Student: An arginine stands out on a helix of this target, an HNH endonuclease signature motif containing protein from Atopobiaceae, at the site where a 79-residue minibinder sits.

The target sequence is: MATDPRRKNGARRNAIRKRIASLGLPCALCGAPIDYTLGAGEPLSFEVDEIVPVSLGGNPLDISNCQPAHRHCNLKRSNMTMQQWRSREAATKARQAPNKTTTQW

The starting binder is: SEAQQELNQLVLILLQRIEEQGDEEFYKKVVKVFREVVAKNPNITAEEFAEYLMKHPDFKGYRDWFRKTLKEILPEVFQ

Computed backbone of the complex, before any changes:
């Protein structure tokens, strides 16, 4: 029998994709809706992201470790933990907000 | 958000277990109800959604299944 786990993993991964897509979930990384009709390669197309990255021991075949993301958001997250990602997003938001008290100079 | 992640994890685990039982109609009902509820209440929590499922009239025949299954997924909320 084949020793290539990608063939077995591919079928299980596709089942996970179908389940997530059937729910119409928004992007777990940015919170905005996903258009699940977009073709692969589009920046806003759906990809399955791991809550715990594979590089950090996360299981990509564990449905409780899977979440939907835009392709663009998934690439930006890279292999950050969700804590690192949320901290980066919080810092970005703070940088955009602090001028409100001085805006009307 | 963490609450939305918990909700997503709950419903995905439920769907996986339903699919393992081969109950296609049950699967479709849960998907339909989830999409309708989230559209009307995008901030619903996993605990609130689980309680909604338990009380939903379309799931009357599945309440024992839900009680058992949700106790395994959300042991702090359901007993």
């Amino acid at each position: 029998m084949a020793t290539d786990p990608r063939r077995k993993n591919g079928a299980r991964r596709n089942a996970i994709r179908k389940r997530i897509a059937s729910l119409g979930l928004p992007c777990a990384l940015c919170g905005a809706p996903i258009d699940y009709t977009l073709g692969a390669g589009e920046p806003l197309s759906f990809e399955v992201d791991e809550i715990v990255p594979v590089s950090l021991g996360g299981n990509p075949l564990d449905i409780s470790n899977c979440q939907p993301a835009h392709r663009h958001c998934n690439l930006k997250r890279s292999n950050m933990t969700m804590q690192q990602w949320r901290s980066r997003e919080a810092a970005t938001k703070a940088r955009q907000a602090p001028n409100k008290t001085t805006t009307q100079w | 958000s963490e609450a939305q992640q918990e909700l997503n994890q709950l419903v995905l685990i439920l769907l996986q277990r339903i699919e393992e039982q081969g109950d296609e109609e049950f699967y479709k009902k849960v998907v339909k109800v989830f999409r309708e509820v989230v559209a009307k209440n995008p901030n619903i929590t996993a605990e609130e959604f689980a309680e909604y499922l338990m009380k939903h009239p379309d799931f009357k025949g599945y309440r024992d299944w839900f009680r058992k299954t949700l106790k395994e997924i959300l042991p702090e909320v359901f007993q």

How do they fit together?

Tutor: Every structure here is a model, and every verdict on binding comes from a computed assessment of the interface rather than a measurement. That arginine is the target's Arg19, on a helix with Ile20, Ser22 and Leu23. Nearby are its loop residues Leu25, Ile51, Ile63 and Ser64, and Arg86 on another helix. The binder lays its first helix across this surface, while its second meets Ser22, Leu23 and Leu25. Each edit is made in the binder and compared with the parent sequence, the best design up to that point.

Student: What happens with asparagine 8 to aspartate, in the first helix?

Tutor: The variant ranks far worse. Asn8 rests against the target's Leu25, and with aspartate the model finds no reliable arrangement of the two proteins. The side chains are nearly the same size, so the likely cost is putting a charge against a hydrophobic residue.

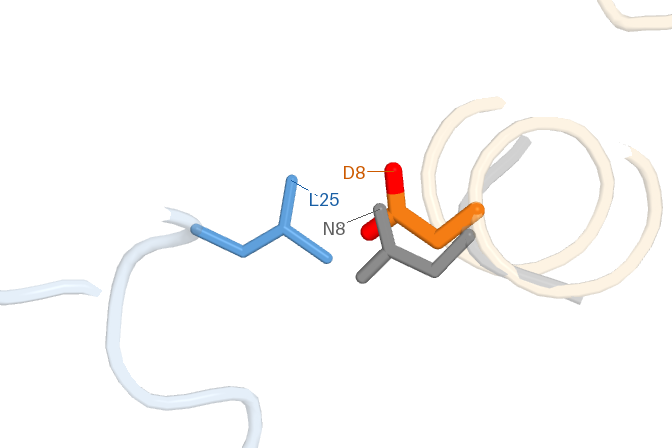
Asparagine 8 to aspartate beside the target's Leu25, with the old side chain in gray, the new one in orange and target residues in blue. Only one of the repeated predictions is pictured each time, with dashes for its possible hydrogen bonds; a bond that most other predictions lack is treated as absent in the text.

Student: And its neighbor, glutamine 9 to methionine?

Tutor: Predicted affinity is about unchanged, so the parent sequence stays. Gln9 lies against the target's Ile51 and hydrogen-bonds to the backbone of Ser64, whereas methionine only grazes both. Apparently that hydrogen bond is not essential.

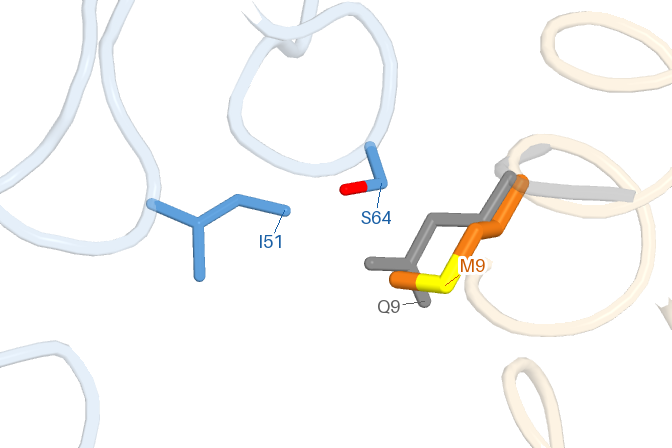
Glutamine 9 to methionine, with the target's Ile51 and Ser64.

Student: In the second helix, what about arginine 35 to glutamate?

Tutor: That is computed to be strongly unfavorable. Arg35 hydrogen-bonds to the backbone of the target's Ser22 and leans on Leu23, while the variant has no dependable docked structure. Backbone oxygens exposed near the end of a helix welcome a positive hydrogen-bond donor, and would probably repel glutamate.

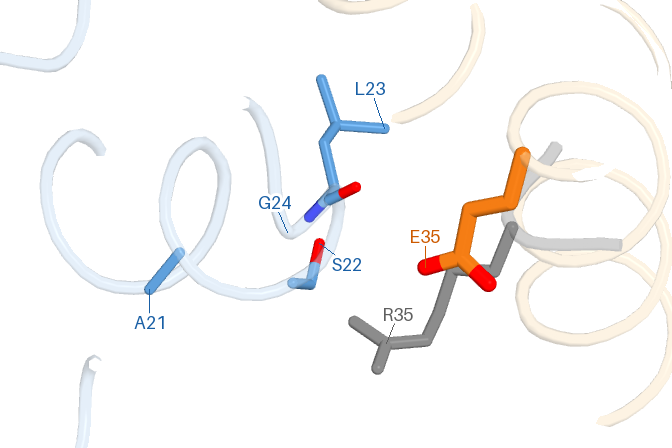
Arginine 35 to glutamate, with the target's Ala21, Ser22, Leu23 and Gly24.

Student: How does glutamate 19 to leucine fare?

Tutor: It gives a much poorer predicted binder. The binder's Glu19, in the first helix, forms a salt bridge with the target's Arg19. Leucine cannot pair with that charge, which may be why the model no longer places the binder with confidence.

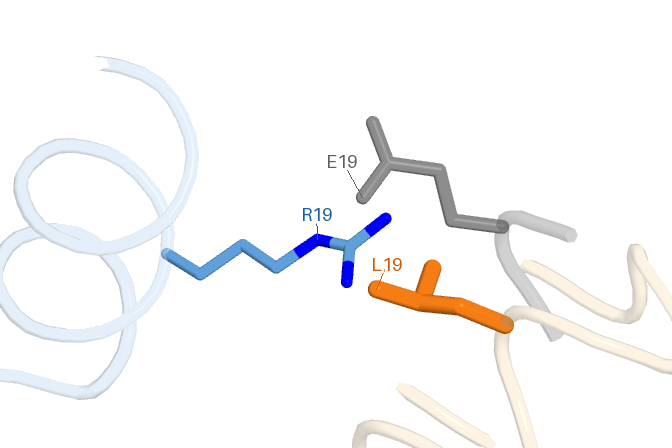
Glutamate 19 to leucine, with the target's Arg19.

Student: One turn back along that helix, what does glutamine 16 to tryptophan do?

Tutor: Predicted affinity falls sharply. Gln16 fits against the target's Arg19 and Ile63, and no convincing complex emerges with tryptophan. A rigid double ring may be too bulky for a space that suits a slender polar chain.

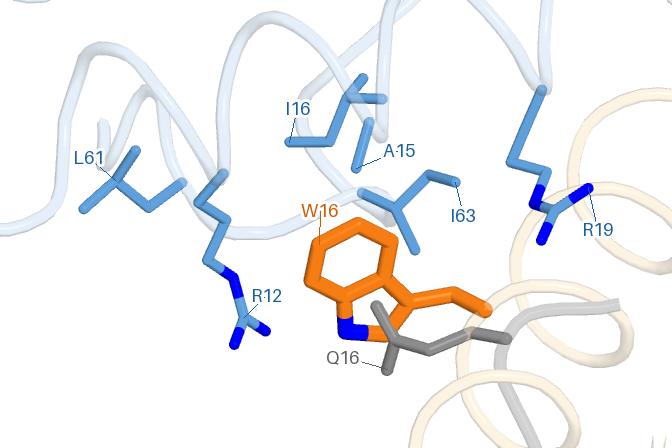
Glutamine 16 to tryptophan, with target residues including Arg19, Leu61 and Ile63.

Student: What about leucine 12 to valine?

Tutor: It ranks far worse. Leu12 sits at the center of the interface, touching the target's Arg19, Ile20, Leu23 and Ile63, and the valine variant has no well-defined placement. Valine is hydrophobic too, but it is shorter and less comfortable in a helix, so it probably leaves this hollow underfilled.

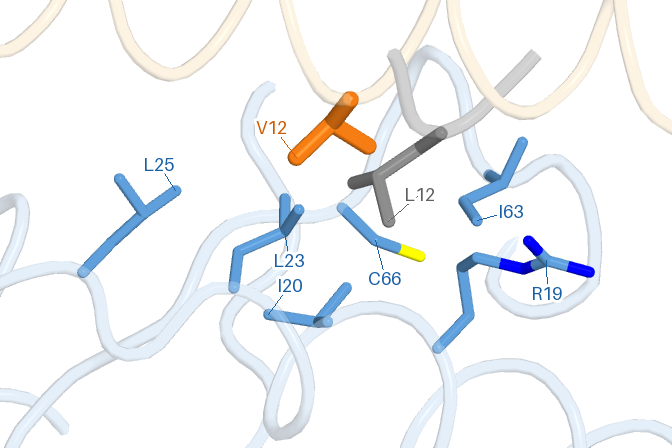
Leucine 12 to valine, with target residues including Arg19, Ile20, Leu23 and Ile63.

Student: And glutamine 16 to glutamate?

Tutor: Predicted affinity rises, and this variant becomes the parent sequence. Glu16 keeps glutamine's contacts with the target's Arg19 and Ile63 and adds a salt bridge to Arg19, although the binder's Arg35 slips off Leu23. The gain plausibly comes from adding a complementary charge with almost no change in shape, so that both Glu16 and Glu19 pair with the same arginine.

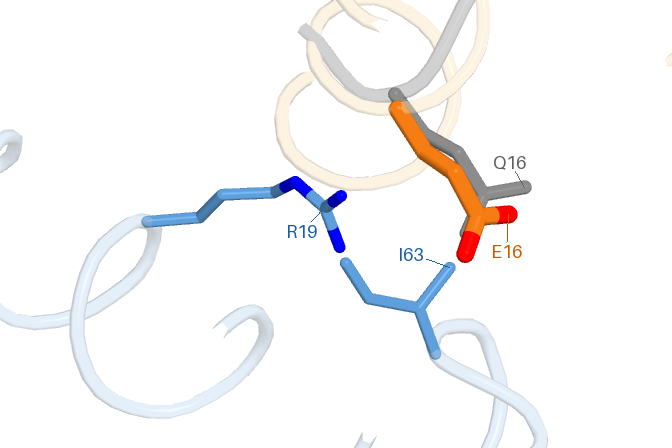
Glutamine 16 to glutamate, with the target's Arg19 and Ile63.

Student: What comes of the same swap further along, glutamine 21 to glutamate?

Tutor: It ranks about level and is not kept. Neither residue makes a lasting contact with the target from this spot in the first helix. An added negative charge seems to need a partner within reach to be useful.

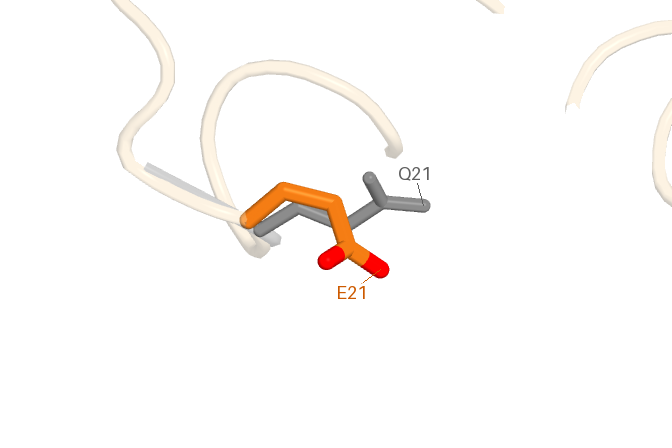
Glutamine 21 to glutamate, with no target residue close enough to be drawn.

Student: How about valine 11 to tryptophan?

Tutor: The edit is computed to be highly unfavorable. Val11 is one of several binder side chains surrounding the target's Leu23, and with tryptophan the docking becomes uncertain. I would infer that the large ring crowds an already snug fit.

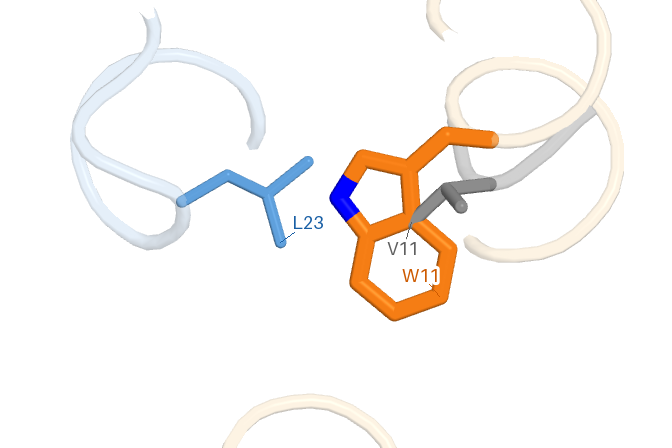
Valine 11 to tryptophan beside the target's Leu23, with the variant overlaid on the earlier design's pose.

Student: Over in the fourth helix, what does glutamate 76 to lysine do?

Tutor: It makes a better predicted binder and joins Glu16 in the parent sequence. Neither Glu76 nor Lys76 has a consistent contact with the target, so the contacts do not explain the gain.

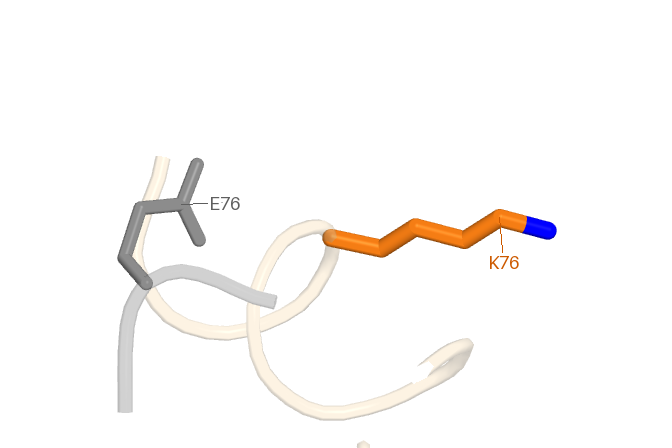
Glutamate 76 to lysine, with the old binder overlaid on the new pose and no target residue near enough to be drawn.

Student: What happens with glutamate 16 to isoleucine?

Tutor: Predicted affinity drops steeply. Glu16 offers the target both packing on Arg19 and Ile63 and a salt bridge, and with isoleucine the model cannot settle on a complex. Lost charge is unlikely to be the whole reason, since neutral glutamine is tolerated here. A branched, nonpolar side chain probably fits poorly beside the arginine.

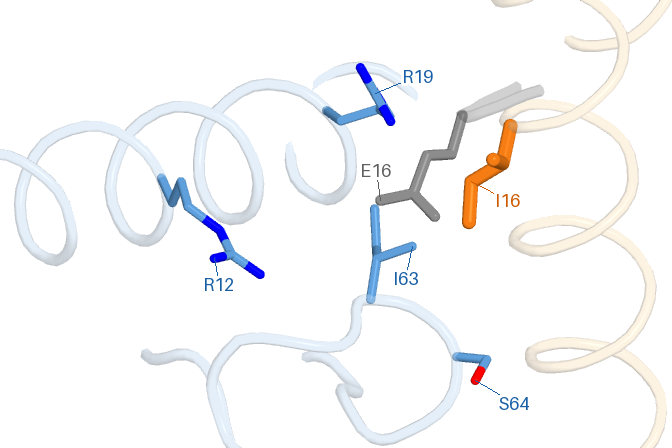
Glutamate 16 to isoleucine, with the target's Arg12, Arg19, Ile63 and Ser64.

Student: And valine 31 to asparagine, in the second helix?

Tutor: The edit is computed to be roughly neutral, so valine stays. Val31 touches the target's Leu23, while Asn31 instead hydrogen-bonds to the side chain and backbone of Ser22. Meanwhile the binder's Arg35 loses its own bond to that backbone. The new bonds seem only to make up for what is given away.

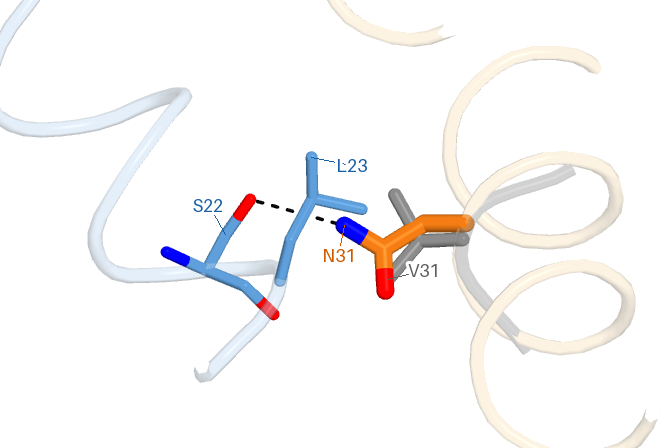
Valine 31 to asparagine, with the target's Ser22 and Leu23.

Student: How does glutamate 16 to arginine compare?

Tutor: It ranks far below the parent sequence. The salt-bridge partner of the target's Arg19 is replaced by a longer side chain with the arginine's own charge, and no trustworthy complex is predicted. Repulsion and crowding are both plausible causes.

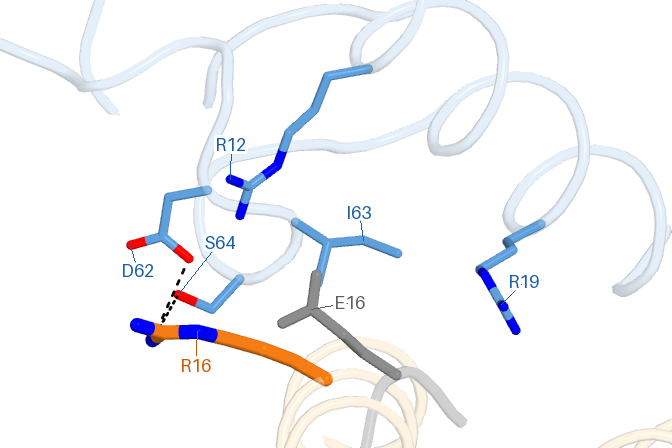
Glutamate 16 to arginine, with target residues including Arg12, Arg19 and Ile63.

Student: What about tyrosine 27 to alanine?

Tutor: This is computed to be favorable, and Ala27 is carried forward with Glu16 and Lys76. From the second helix, Tyr27 only brushes the target's Arg19 and Ser22, and alanine makes no regular contact at all. However, the binder's Leu15 and Glu19 now both pack against Arg19. Removing the ring may let the arginine nestle closer to the first helix.

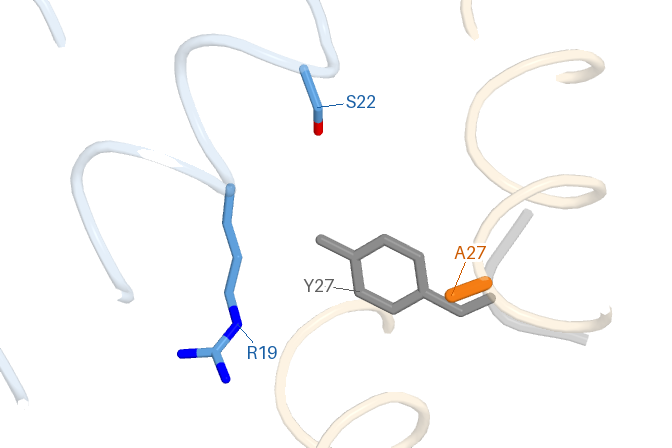
Tyrosine 27 to alanine, with the target's Arg19 and Ser22.

Student: What is the effect of glutamate 19 to asparagine?

Tutor: The variant is a far poorer predicted binder. Where Glu19 packs and pairs with the target's Arg19, the shorter, neutral asparagine hardly reaches it. The binder's Glu16 also loses its packing and salt bridge there, and a new contact between its Glu2 and the target's Arg86 does not compensate. Since leucine fares badly too, Glu19 may be holding the arginine in place for both glutamates.

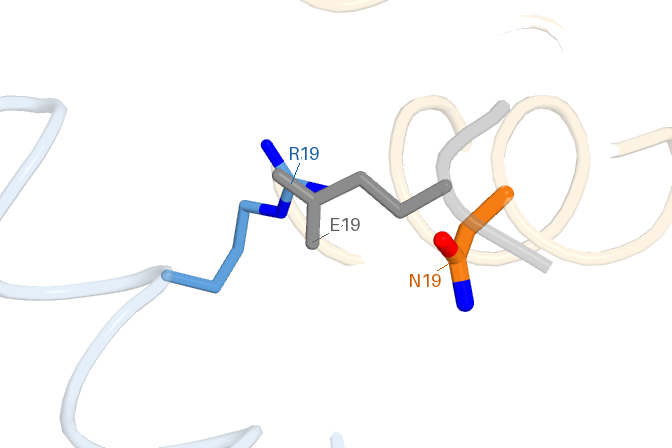
Glutamate 19 to asparagine, with the target's Arg19.

Student: And arginine 35 to isoleucine?

Tutor: Predicted affinity falls. In this parent sequence, Arg35 both hydrogen-bonds to the backbone of the target's Ser22 and lies against Leu23, but isoleucine scarcely meets either. The penalty is milder than glutamate's, though the parent sequences differ. That fits a position that prefers a long, positive donor and particularly dislikes negative charge.

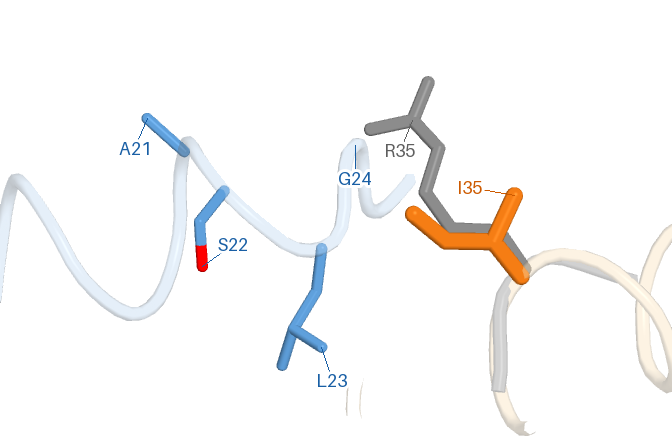
Arginine 35 to isoleucine, with the target's Ala21, Ser22, Leu23 and Gly24.

Student: How does glutamine 9 to lysine do?

Tutor: It ranks worse. Lysine keeps the contact with the target's Ile51 but gives up the hydrogen bond to the Ser64 backbone. Methionine loses that bond without a clear cost, so the likelier problem is the positive charge, brought up against a hydrophobic residue on an arginine-rich target.

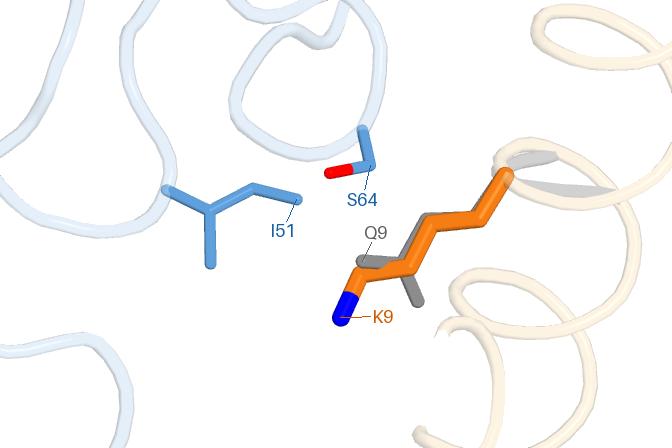
Glutamine 9 to lysine, with the target's Ile51 and Ser64.

Student: What does leucine 15 to tryptophan do?

Tutor: Predicted affinity falls a long way. Tryptophan retains leucine's contacts with the target's Arg19 and Leu23 and even reaches Ile63. But the binder's Glu16 loses its packing and salt bridge with Arg19 and ends up near the target's like-charged Asp62, while the binder's Gln5 comes off Ile51. The ring appears to win its extra contact by shifting the helix out of position.

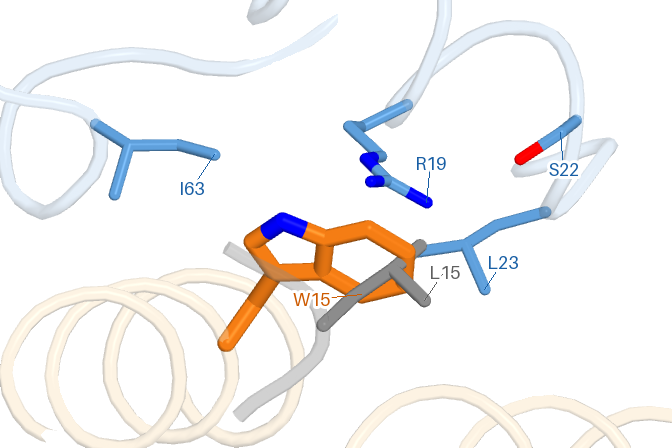
Leucine 15 to tryptophan, with the target's Arg19, Ser22, Leu23 and Ile63.

Student: Which design is best overall?

Tutor: It is the one combining glutamine 16 to glutamate, glutamate 76 to lysine and tyrosine 27 to alanine. It ranks far better than the start, and its interface is predicted with confidence.

Its sequence is: SEAQQELNQLVLILLERIEEQGDEEFAKKVVKVFREVVAKNPNITAEEFAEYLMKHPDFKGYRDWFRKTLKEILPKVFQ

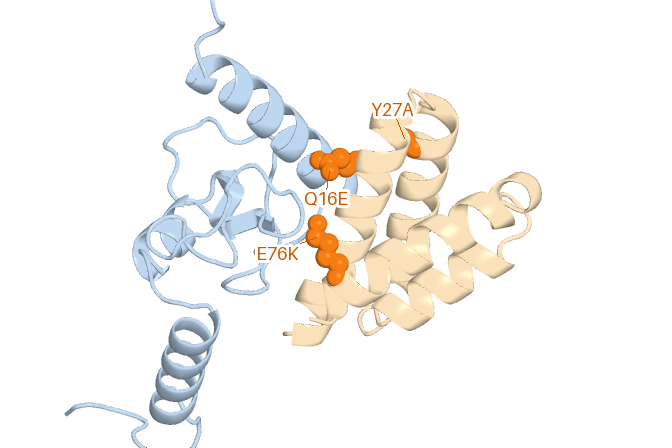
The whole final complex, with the target in pale blue, the binder in pale orange and the side chains that differ from the start as orange spheres.

Student: So what does this target want from a binder?

Tutor: The predictions favor a close hydrophobic fit around the target's Leu23, beside an acidic pair for its Arg19. On the binder, that means leucine at 12 and 15, a compact valine at 11, and glutamates at 16 and 19, with a small residue at 27 apparently leaving the arginine room. Phe34 and Gln5 also contact the target, but no variant tests them.

Around the edge, the predictions favor arginine at binder position 35 for the target's Ser22 backbone, and neutral side chains at 8 and 9. Position 31 accepts valine or asparagine, and Lys76 is preferred for reasons the contacts do not reveal. The edits to avoid, by these predictions, are tryptophan at 11, 15 or 16, a shorter side chain at 12, loss of the acid at 19, isoleucine at 16 or 35, negative charge at 8 or 35, and positive charge at 9 or 16.